The binder covers a patch of strands and adjoining loops on the FtsQ/DivIB C-terminal domain-containing cell division protein from Psychrobacter sp. KH172YL61. The strands mix hydrophobic side chains with polar and charged ones, and the loops carry both acids and arginines.

Target sequence: MQALRDITTSLAWVDQVSISRDWQRGIVVTALPKQAVANFGTERLVDAKGSVFVPADSSDLTQERFATLQGEMAQAPVIMQQMQQVNDWYAPLDMQVEDIILSPRMTWLIRFDNGLRVIVDNENTAQKLLNLSQLLGNQLSGRRDEMQSVDLRYKNGFTIAWDMSAPPVDEPK

Starting minibinder, 79 residues: PSERDIEMFMRYMRYEGREIIRKIPGFDLDYEENSRKLYDQFTFTFNVFLGDVDDPEDRKVFERLWEELKRYVRELLAN

This is the structural model for those sequences.
């Protein structure tokens, strides 16, 4: 059973395999297709587990309603997990990830659907993103629409680039 | 930087360019304040993901990609 499951799940489009016994037919194998939940780069899709695949039909390429993940394909599961966690933390703010990039230098760039951009390094990344969501919900709640980007690559602080009339909290230059 | 790194960077910058244009009514790349907003974002993102604009070799890549982004934005505005 396991060897049959392994062969079937190795197909690029297959997500899950169900193996059952039928008293008339013996072993019955049922394969389920992968379900894309986001774009991966310009030519690929990715499922909720971070499995990257090329769709069987070119009409499924590049879904504008999907968020876009970018990075090395081997890191797709990590990038998907990060996006899902960020979406969970930022959902109370009515903010969802639109783009998420893990650069070759292990720097995250996250753009939300309201336009806010967040830059964070790979040190305590989860805690920094959680803390920002709490600040945006509390101390910064009245100023979210004035923010252009937040740089979290600092151990003991952050830098905000303000949009329009607000001065930066930390001098960004 | 590799060709893949450049592709990822430019895909992101094209999205940022469209967002900047959308948020500024009557965006005109020849208007200094409009082009500066795009340039500042481009410079910042380049330094985060590709290199260092003060390094002579990286500067060559920076200038080439900046011209490419400007061409994209001009074509977008023309249509």
């Amino acid at each position: 059973m396991q060897a049959l499951r392994d062969i079937t799940t190795s197909l690029a489009w297959v997500d899950q395999v169900s193996i059952s016994r039928d008293w008339q037919r013996g072993i019955v194998v049922t394969a389920l297709p992968k379900q894309a939940v986001a774009n991966f780069g310009t030519e690929r899709l990715v499922d909720a587990k971070g499995s990257v695949f090329v769709p069987a039909d070119s009409s499924d390429l590049t879904q504008e309603r999907f968020a876009t993940l970018q990075g090395e394909m081997a890191q797709a599961p990590v990038i998907m997990q990060q996006m899902q966690q960020v979406n969970d933390w930022y959902a109370p703010l009515d903010m969802q990830v639109e783009d998420i990039i893990l650069s070759p230098r292990m720097t995250w760039l996250i753009r939300f659907d309201n336009g806010l951009r967040v830059i964070v390094d790979n040190e305590n990344t989860a805690q920094k993103l959680l803390n920002l969501s709490q600040l945006l919900g509390n101390q910064l709640s009245g100023r979210r629409d004035e923010m252009q980007s937040v740089d979290l690559r600092y151990k003991n602080g952050f830098t905000i680039a303000w949009d329009m009339s607000a001065p930066p909290v930390d001098e960004p230059k | 930087p590799s060709e893949r790194d450049i592709e990822m960077f430019m895909r992101y910058m094209r999205y940022e360019g469209r967002e900047i244009i959308r948020k500024i009514p009557g965006f005109d790349l020849d208007y200094e304040e409009n082009s500066r907003k795009l340039y500042d974002q481009f410079t910042f993102t380049f330094n985060v993901f590709l290199g260092d604009v003060d390094d002579p070799e990286d500067r060559k890549v920076f200038e080439r990609l900046w011209e490419e982004l400007k061409r994209y934005v001009r074509e977008l505005l023309a249509n």

All structures and binding effects here are predictions from modelled interfaces, not measurements. Each mutant carries replacements in the binder and is compared with the parent, the best design so far.

The first mutant combines F to H at position 44 with F to N at position 49, and it ranks lower. Two aromatic, hydrophobic side chains on helix 2 become polar. Neither design has a reliable placement on the target, so contacts cannot explain the loss.

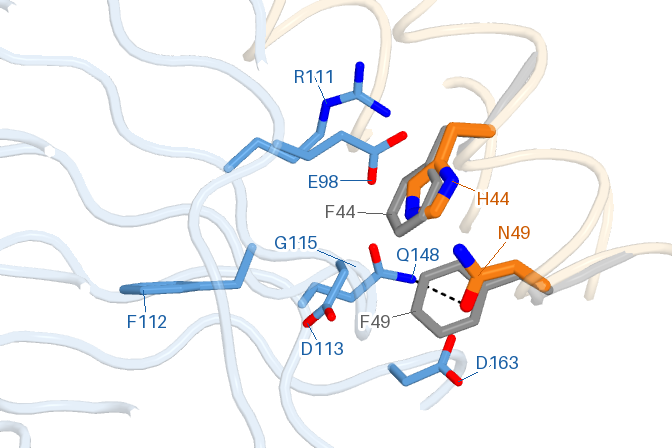
F to H at 44 and F to N at 49, with the old binder laid onto the new pose, showing old side chains in gray, new ones in orange, and target residues including E98, R111 and F112 in blue. Here and below, any dashes link polar atoms that lie close in one sampled model; the text counts only contacts that most of the models share.

R to Q at position 11, F to N at position 49 and L to R at position 50 are together predicted to diminish binding. Helix 2 again gives up hydrophobic surface, but the pose remains uncertain and no single replacement can be blamed.

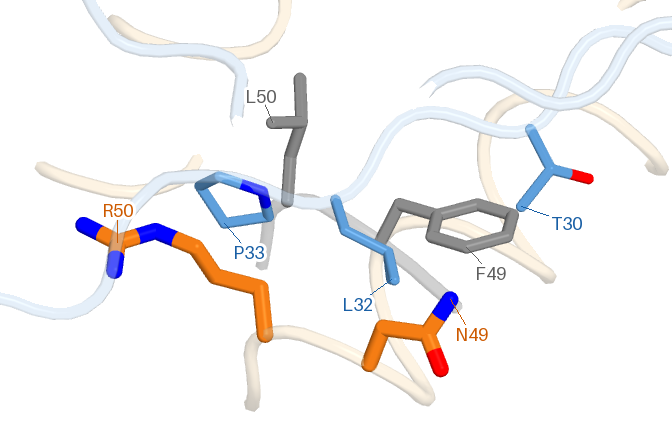
F to N at 49 and L to R at 50, overlaid near target T30, L32 and P33.

With Q to D at position 41 and L to R at position 50, predicted binding is reduced. Both replacements put charges on helix 2, and there is still no dependable model of what they face.

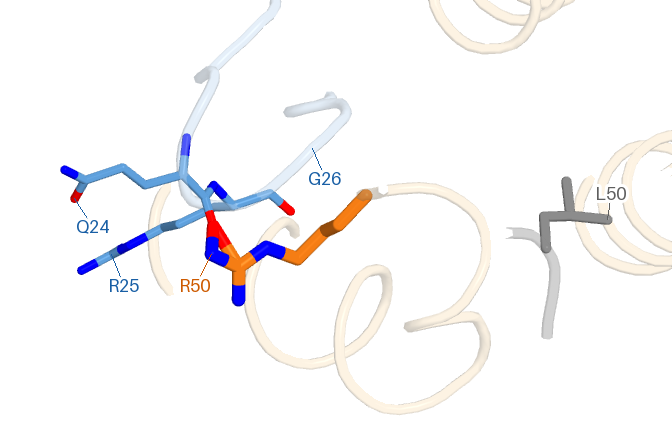
L to R at 50, overlaid near target Q24, R25 and G26.

K to I at position 23 ranks lower. Exchanging a flexible, charged side chain on helix 1 for a branched hydrophobic one leaves the placement unresolved, and the cause of the loss is unknown.

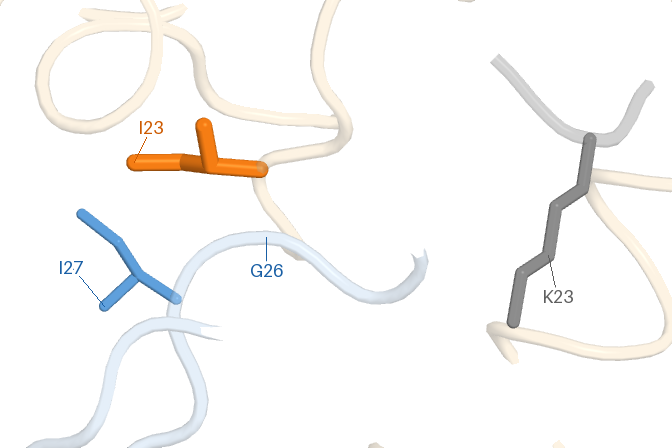
K to I at 23, overlaid near target G26 and I27.

F to M at position 49 with G to A at position 51 is predicted to be harmful. The mutant loses a ring from helix 2 and a flexible glycine from the following loop. Either might matter, but there are no trustworthy contacts to compare. The starting design remains the parent.

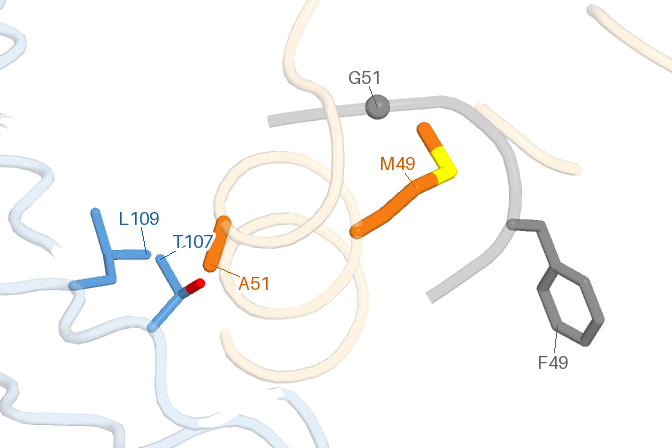
F to M at 49 and G to A at 51, overlaid near target T107 and L109.

D to E at position 5 with L to F at position 50 is predicted to boost binding greatly. The binder now takes a well-defined position. On helix 1, E5 lies against target P104 and R105 and forms a salt bridge with that arginine, while F50 on helix 2 only grazes R105. Glutamate reaches farther than aspartate and suits a helix better, which may help, although this mutant does not separate the two replacements. Both are carried forward.

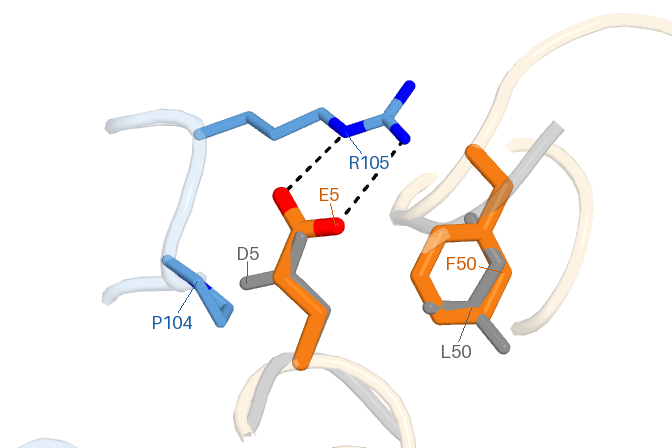
D to E at 5 and L to F at 50, overlaid beside target P104 and R105.

Y to N at position 15 ranks far lower. The parent's tyrosine, on helix 1, rests against target T42, T68, Q70 and D99 and hydrogen bonds to D99. With asparagine, the binder no longer has a reliable pose. The short amide probably cannot cover the same surface, which suggests that Y15 is an anchor.

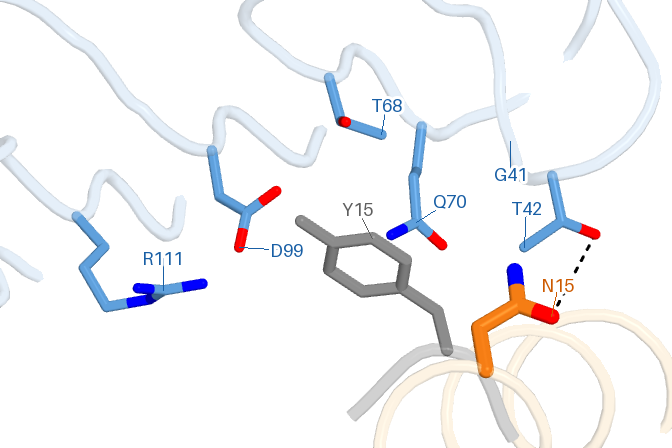
Y to N at 15, with target residues including T42, T68, Q70 and D99.

For E to G at position 5, predicted binding is reduced. Glycine gives up the salt bridge to target R105 and keeps only a faint contact with P104. The pose shifts: binder M8 leaves target E72, and binder Y15 leaves T42 and T68, although binder V48 gains target T107. The glutamate thus appears to help hold helix 1 in place, and glycine may also loosen the helix itself.

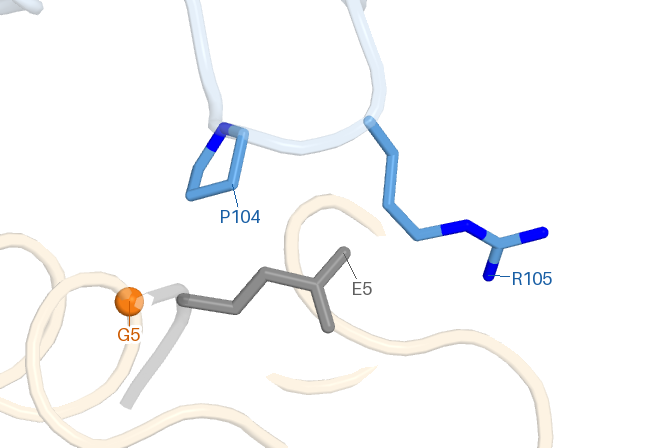
E to G at 5, with target P104 and R105.

The next mutant carries R to S at position 4, Q to E at position 41 and F to L at position 50, and predicted binding is about unchanged. Position 4 loses its salt bridge to target E72, while position 41 trades a hydrogen bond to target R117 for a salt bridge, so the two effects may cancel. Leucine at 50 skims target R105 just as phenylalanine does, hinting that the ring is dispensable. The parent is kept.

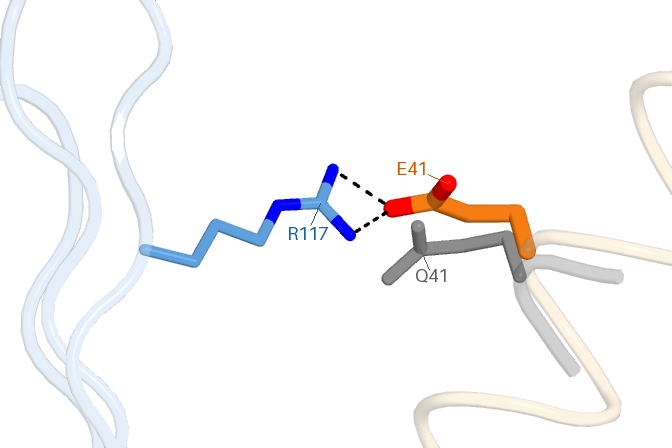
Q to E at 41, with target R117.

R to E at position 11 is predicted to boost binding strongly. The contacts do little to explain it: this helix 1 residue brushes target Q70 and G71 as arginine, and G41 and Q70 as glutamate. The charge reversal might suit an arginine-rich target patch or ease repulsion among the binder's own arginines. This mutant becomes the parent.

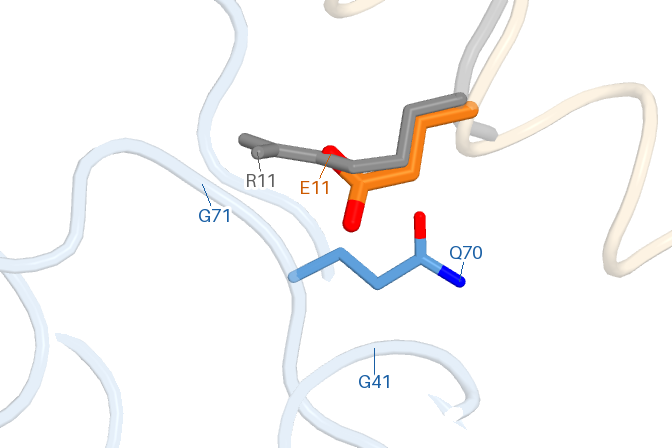
R to E at 11, with target G41, Q70 and G71.

With E to F at position 19, Q to E at position 41 and T to A at position 45, predicted binding is improved. The parent's E19 sits near the like charge of target E98, whereas F19 lies against E98 and R111, plausibly replacing repulsion with packing. On helix 2, E41 turns a marginal contact with target R117 into a salt bridge, and A45 gives up a light touch on target L109. Binder K23 loses both a salt bridge to target E98 and a like-charge approach to R111, and binder F44 leaves target S149. The credit belongs to the set, and all three replacements are carried forward.

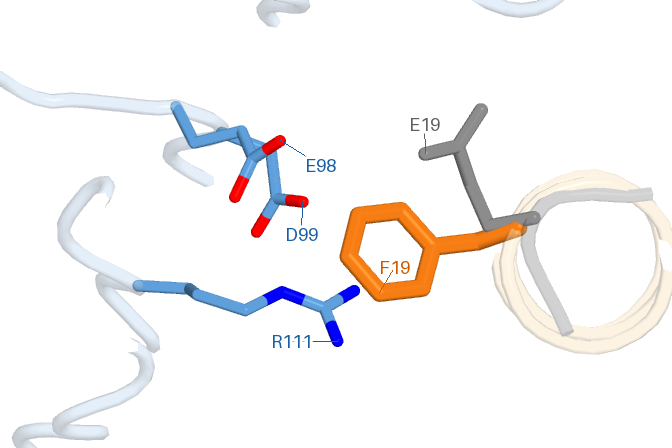
E to F at 19, with target E98, D99 and R111.

R to K at position 4 with D to E at position 40 is predicted to be harmless, without a clear gain. Lysine keeps the charge but not the salt bridge to target E72, and neither acid at 40 makes a lasting target contact. A new hydrogen bond from binder N47 to target R153 may compensate, or the lost bridge may be worth little. Neither replacement is kept.

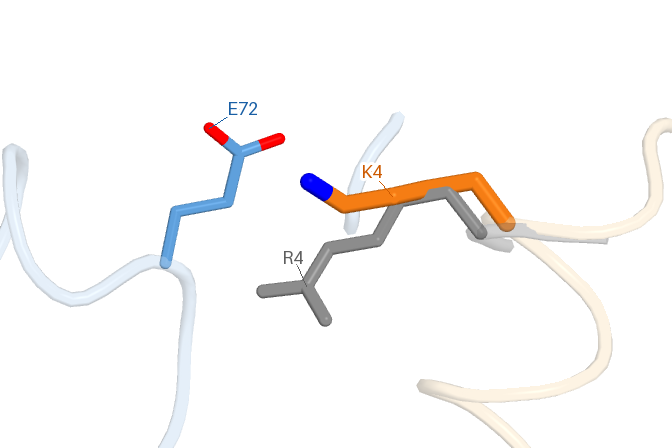
R to K at 4, with target E72.

E to V at position 33 ranks lower. Neither side chain engages the target consistently, and a new contact between binder R18 and target T42 does not explain the drop. The cost may lie within the binder, since valine is less suited to a helix than glutamate.

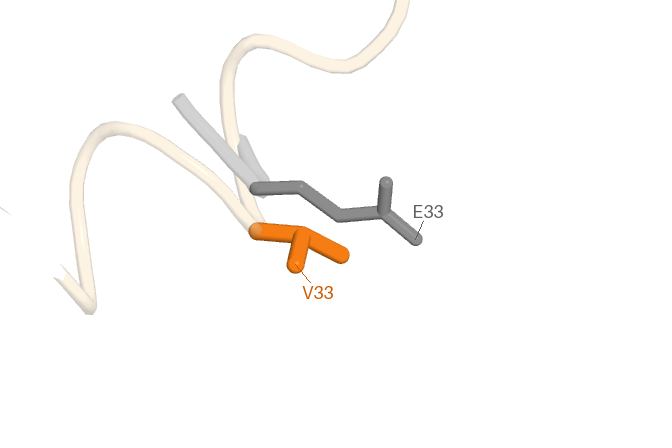
E to V at 33, with no target residue close enough to draw.

After E to D at position 11 and F to Y at position 49, predicted binding is essentially unchanged. D11 retains the negative charge and a slight contact with target Q70, consistent with charge mattering more than reach here. Y49 sits against target S103 and P104 as the phenylalanine does. The parent stays.

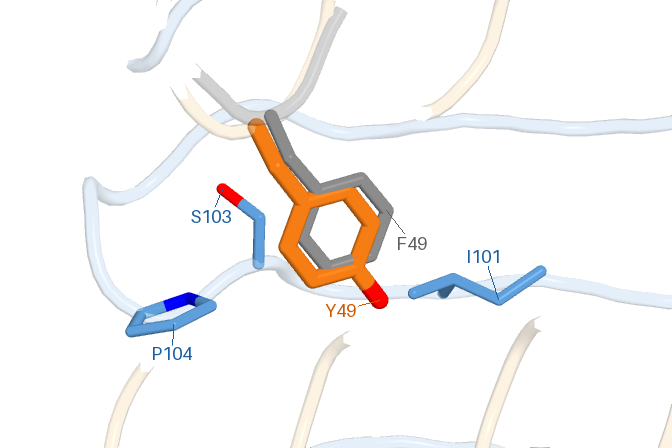
F to Y at 49 in the double mutant, with target I101, S103 and P104.

F to Y at position 49 on its own ranks about level with the parent. The ring still covers target S103 and P104, and binder K23 regains its salt bridge to target E98 without evident benefit. The added hydroxyl seems to be tolerated, but it is not carried forward.

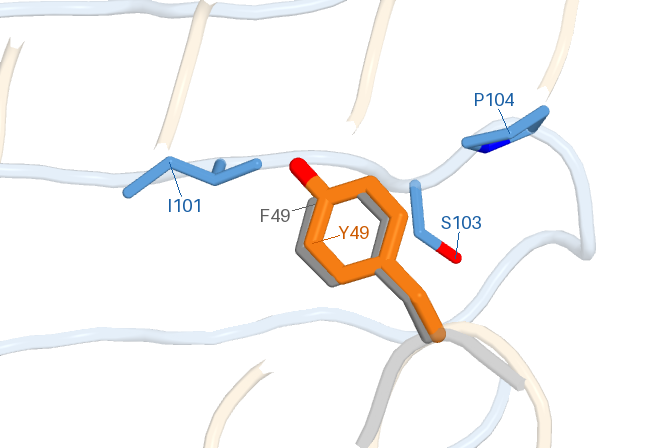
F to Y at 49 alone, with target I101, S103 and P104.

E to W at position 5 is predicted to diminish binding sharply. Tryptophan spreads over target G71, E72, S103 and P104 and hydrogen bonds to E72, but the salt bridge to R105 is gone and the binder moves. Despite new contacts elsewhere, binder M8 loses target E72 and P104, and binder Y15 loses its hydrogen bond to target D99. Since both glycine and tryptophan disturb the pose, the position seems to favor an acid of suitable length.

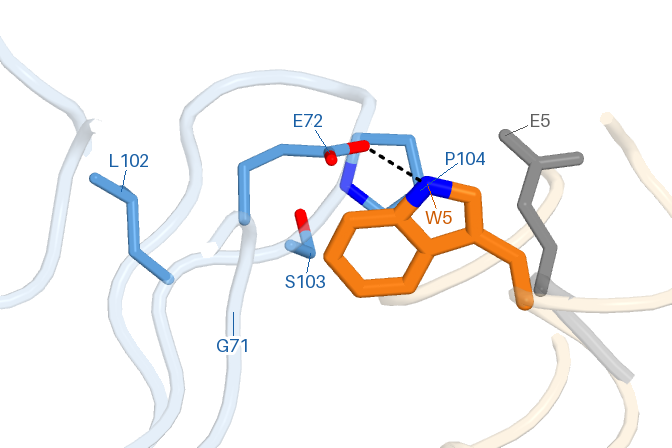
E to W at 5, overlaid near target G71, E72, L102, S103 and P104.

A mutant with E to D at position 41, F to L at position 44 and V to L at position 48 ranks far lower. D41 still pairs with target R117. The parent's F44 spans target L109, R117 and I119, whereas L44 reaches only I119, and position 48 switches from I119 to L109. Poorer coverage of this hydrophobic strand surface is a plausible cause, though the three replacements are not tested separately.

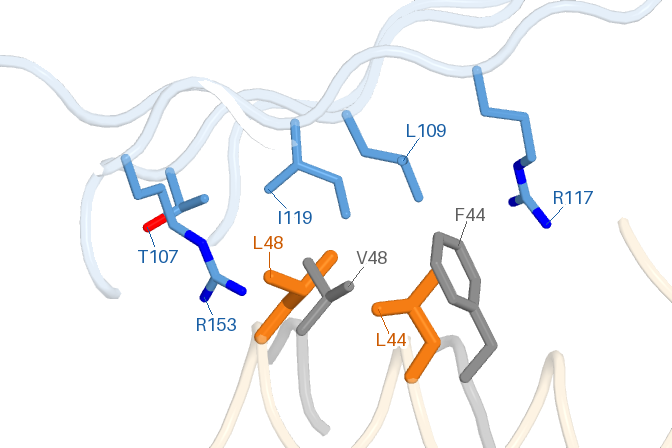
F to L at 44 and V to L at 48, with target residues including L109, R117 and I119.

Y to W at position 12 with E to Q at position 41 is predicted to be very harmful. In the parent, Y12 nestles against target Q70, I101 and L109 and hydrogen bonds to R117. W12 keeps I101 and L109 but extends to D99, I110 and R111, making a backbone hydrogen bond to R111 in place of the bond to R117. Q41 meets R117 with a hydrogen bond instead of a salt bridge. The pose shifts, breaking the hydrogen bond from binder Y15 to target D99 and separating binder F44 from target L109. The larger ring may displace the helices, but the lost charge could also contribute.

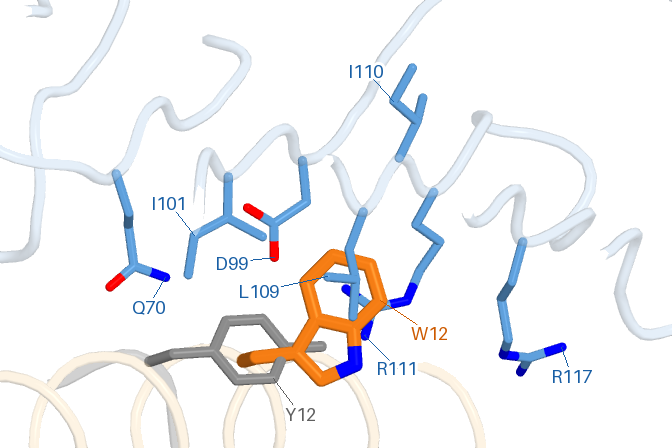
Y to W at 12, with target residues including I101, L109, R111 and R117.

The best design overall is the standing parent, which ranks far higher than the start and has a confidently predicted interface. It carries D to E at position 5, R to E at position 11, E to F at position 19, Q to E at position 41, T to A at position 45 and L to F at position 50.

Final sequence: PSEREIEMFMEYMRYEGRFIIRKIPGFDLDYEENSRKLYDEFTFAFNVFFGDVDDPEDRKVFERLWEELKRYVRELLAN

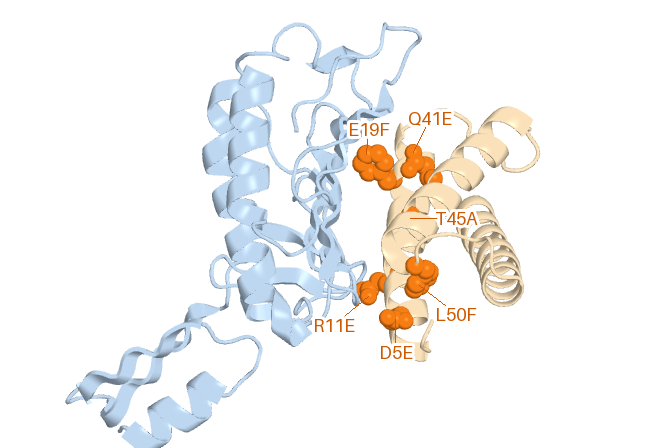
The final complex, with the target in pale blue, the binder in pale orange, and side chains that differ from the start as orange spheres.

The predictions favor a binder that lays aromatic side chains across the target's strands and places acids opposite its arginines. On helix 1, Y12 covers target I101 and L109 while hydrogen bonding to R117, Y15 bonds to target D99, and F19 lies over target E98 and R111. On helix 2, F44 and V48 cover the hydrophobic surface around target L109 and I119, and either F or Y at 49 suits target S103 and P104. Binder E5, E16 and E41 pair with target R105, R111 and R117, respectively. Binder M8 meets target G71, E72 and P104, and binder R22 meets target E64, although these two positions, like E16, are never varied. Position 11 favors an acid over arginine despite its sparse contacts, while positions 4 and 40 appear tolerant.

The predictions argue against shrinking Y15 to asparagine, putting glycine or tryptophan at 5, or placing valine at 33. With less certainty, because the evidence comes from combined replacements, they also disfavor a bigger ring at 12, a smaller side chain at 44 and an acid at 19 beside target E98. On this surface, extra contacts from a bulky residue are not expected to help when they come at the cost of the existing salt bridges and tyrosine hydrogen bonds.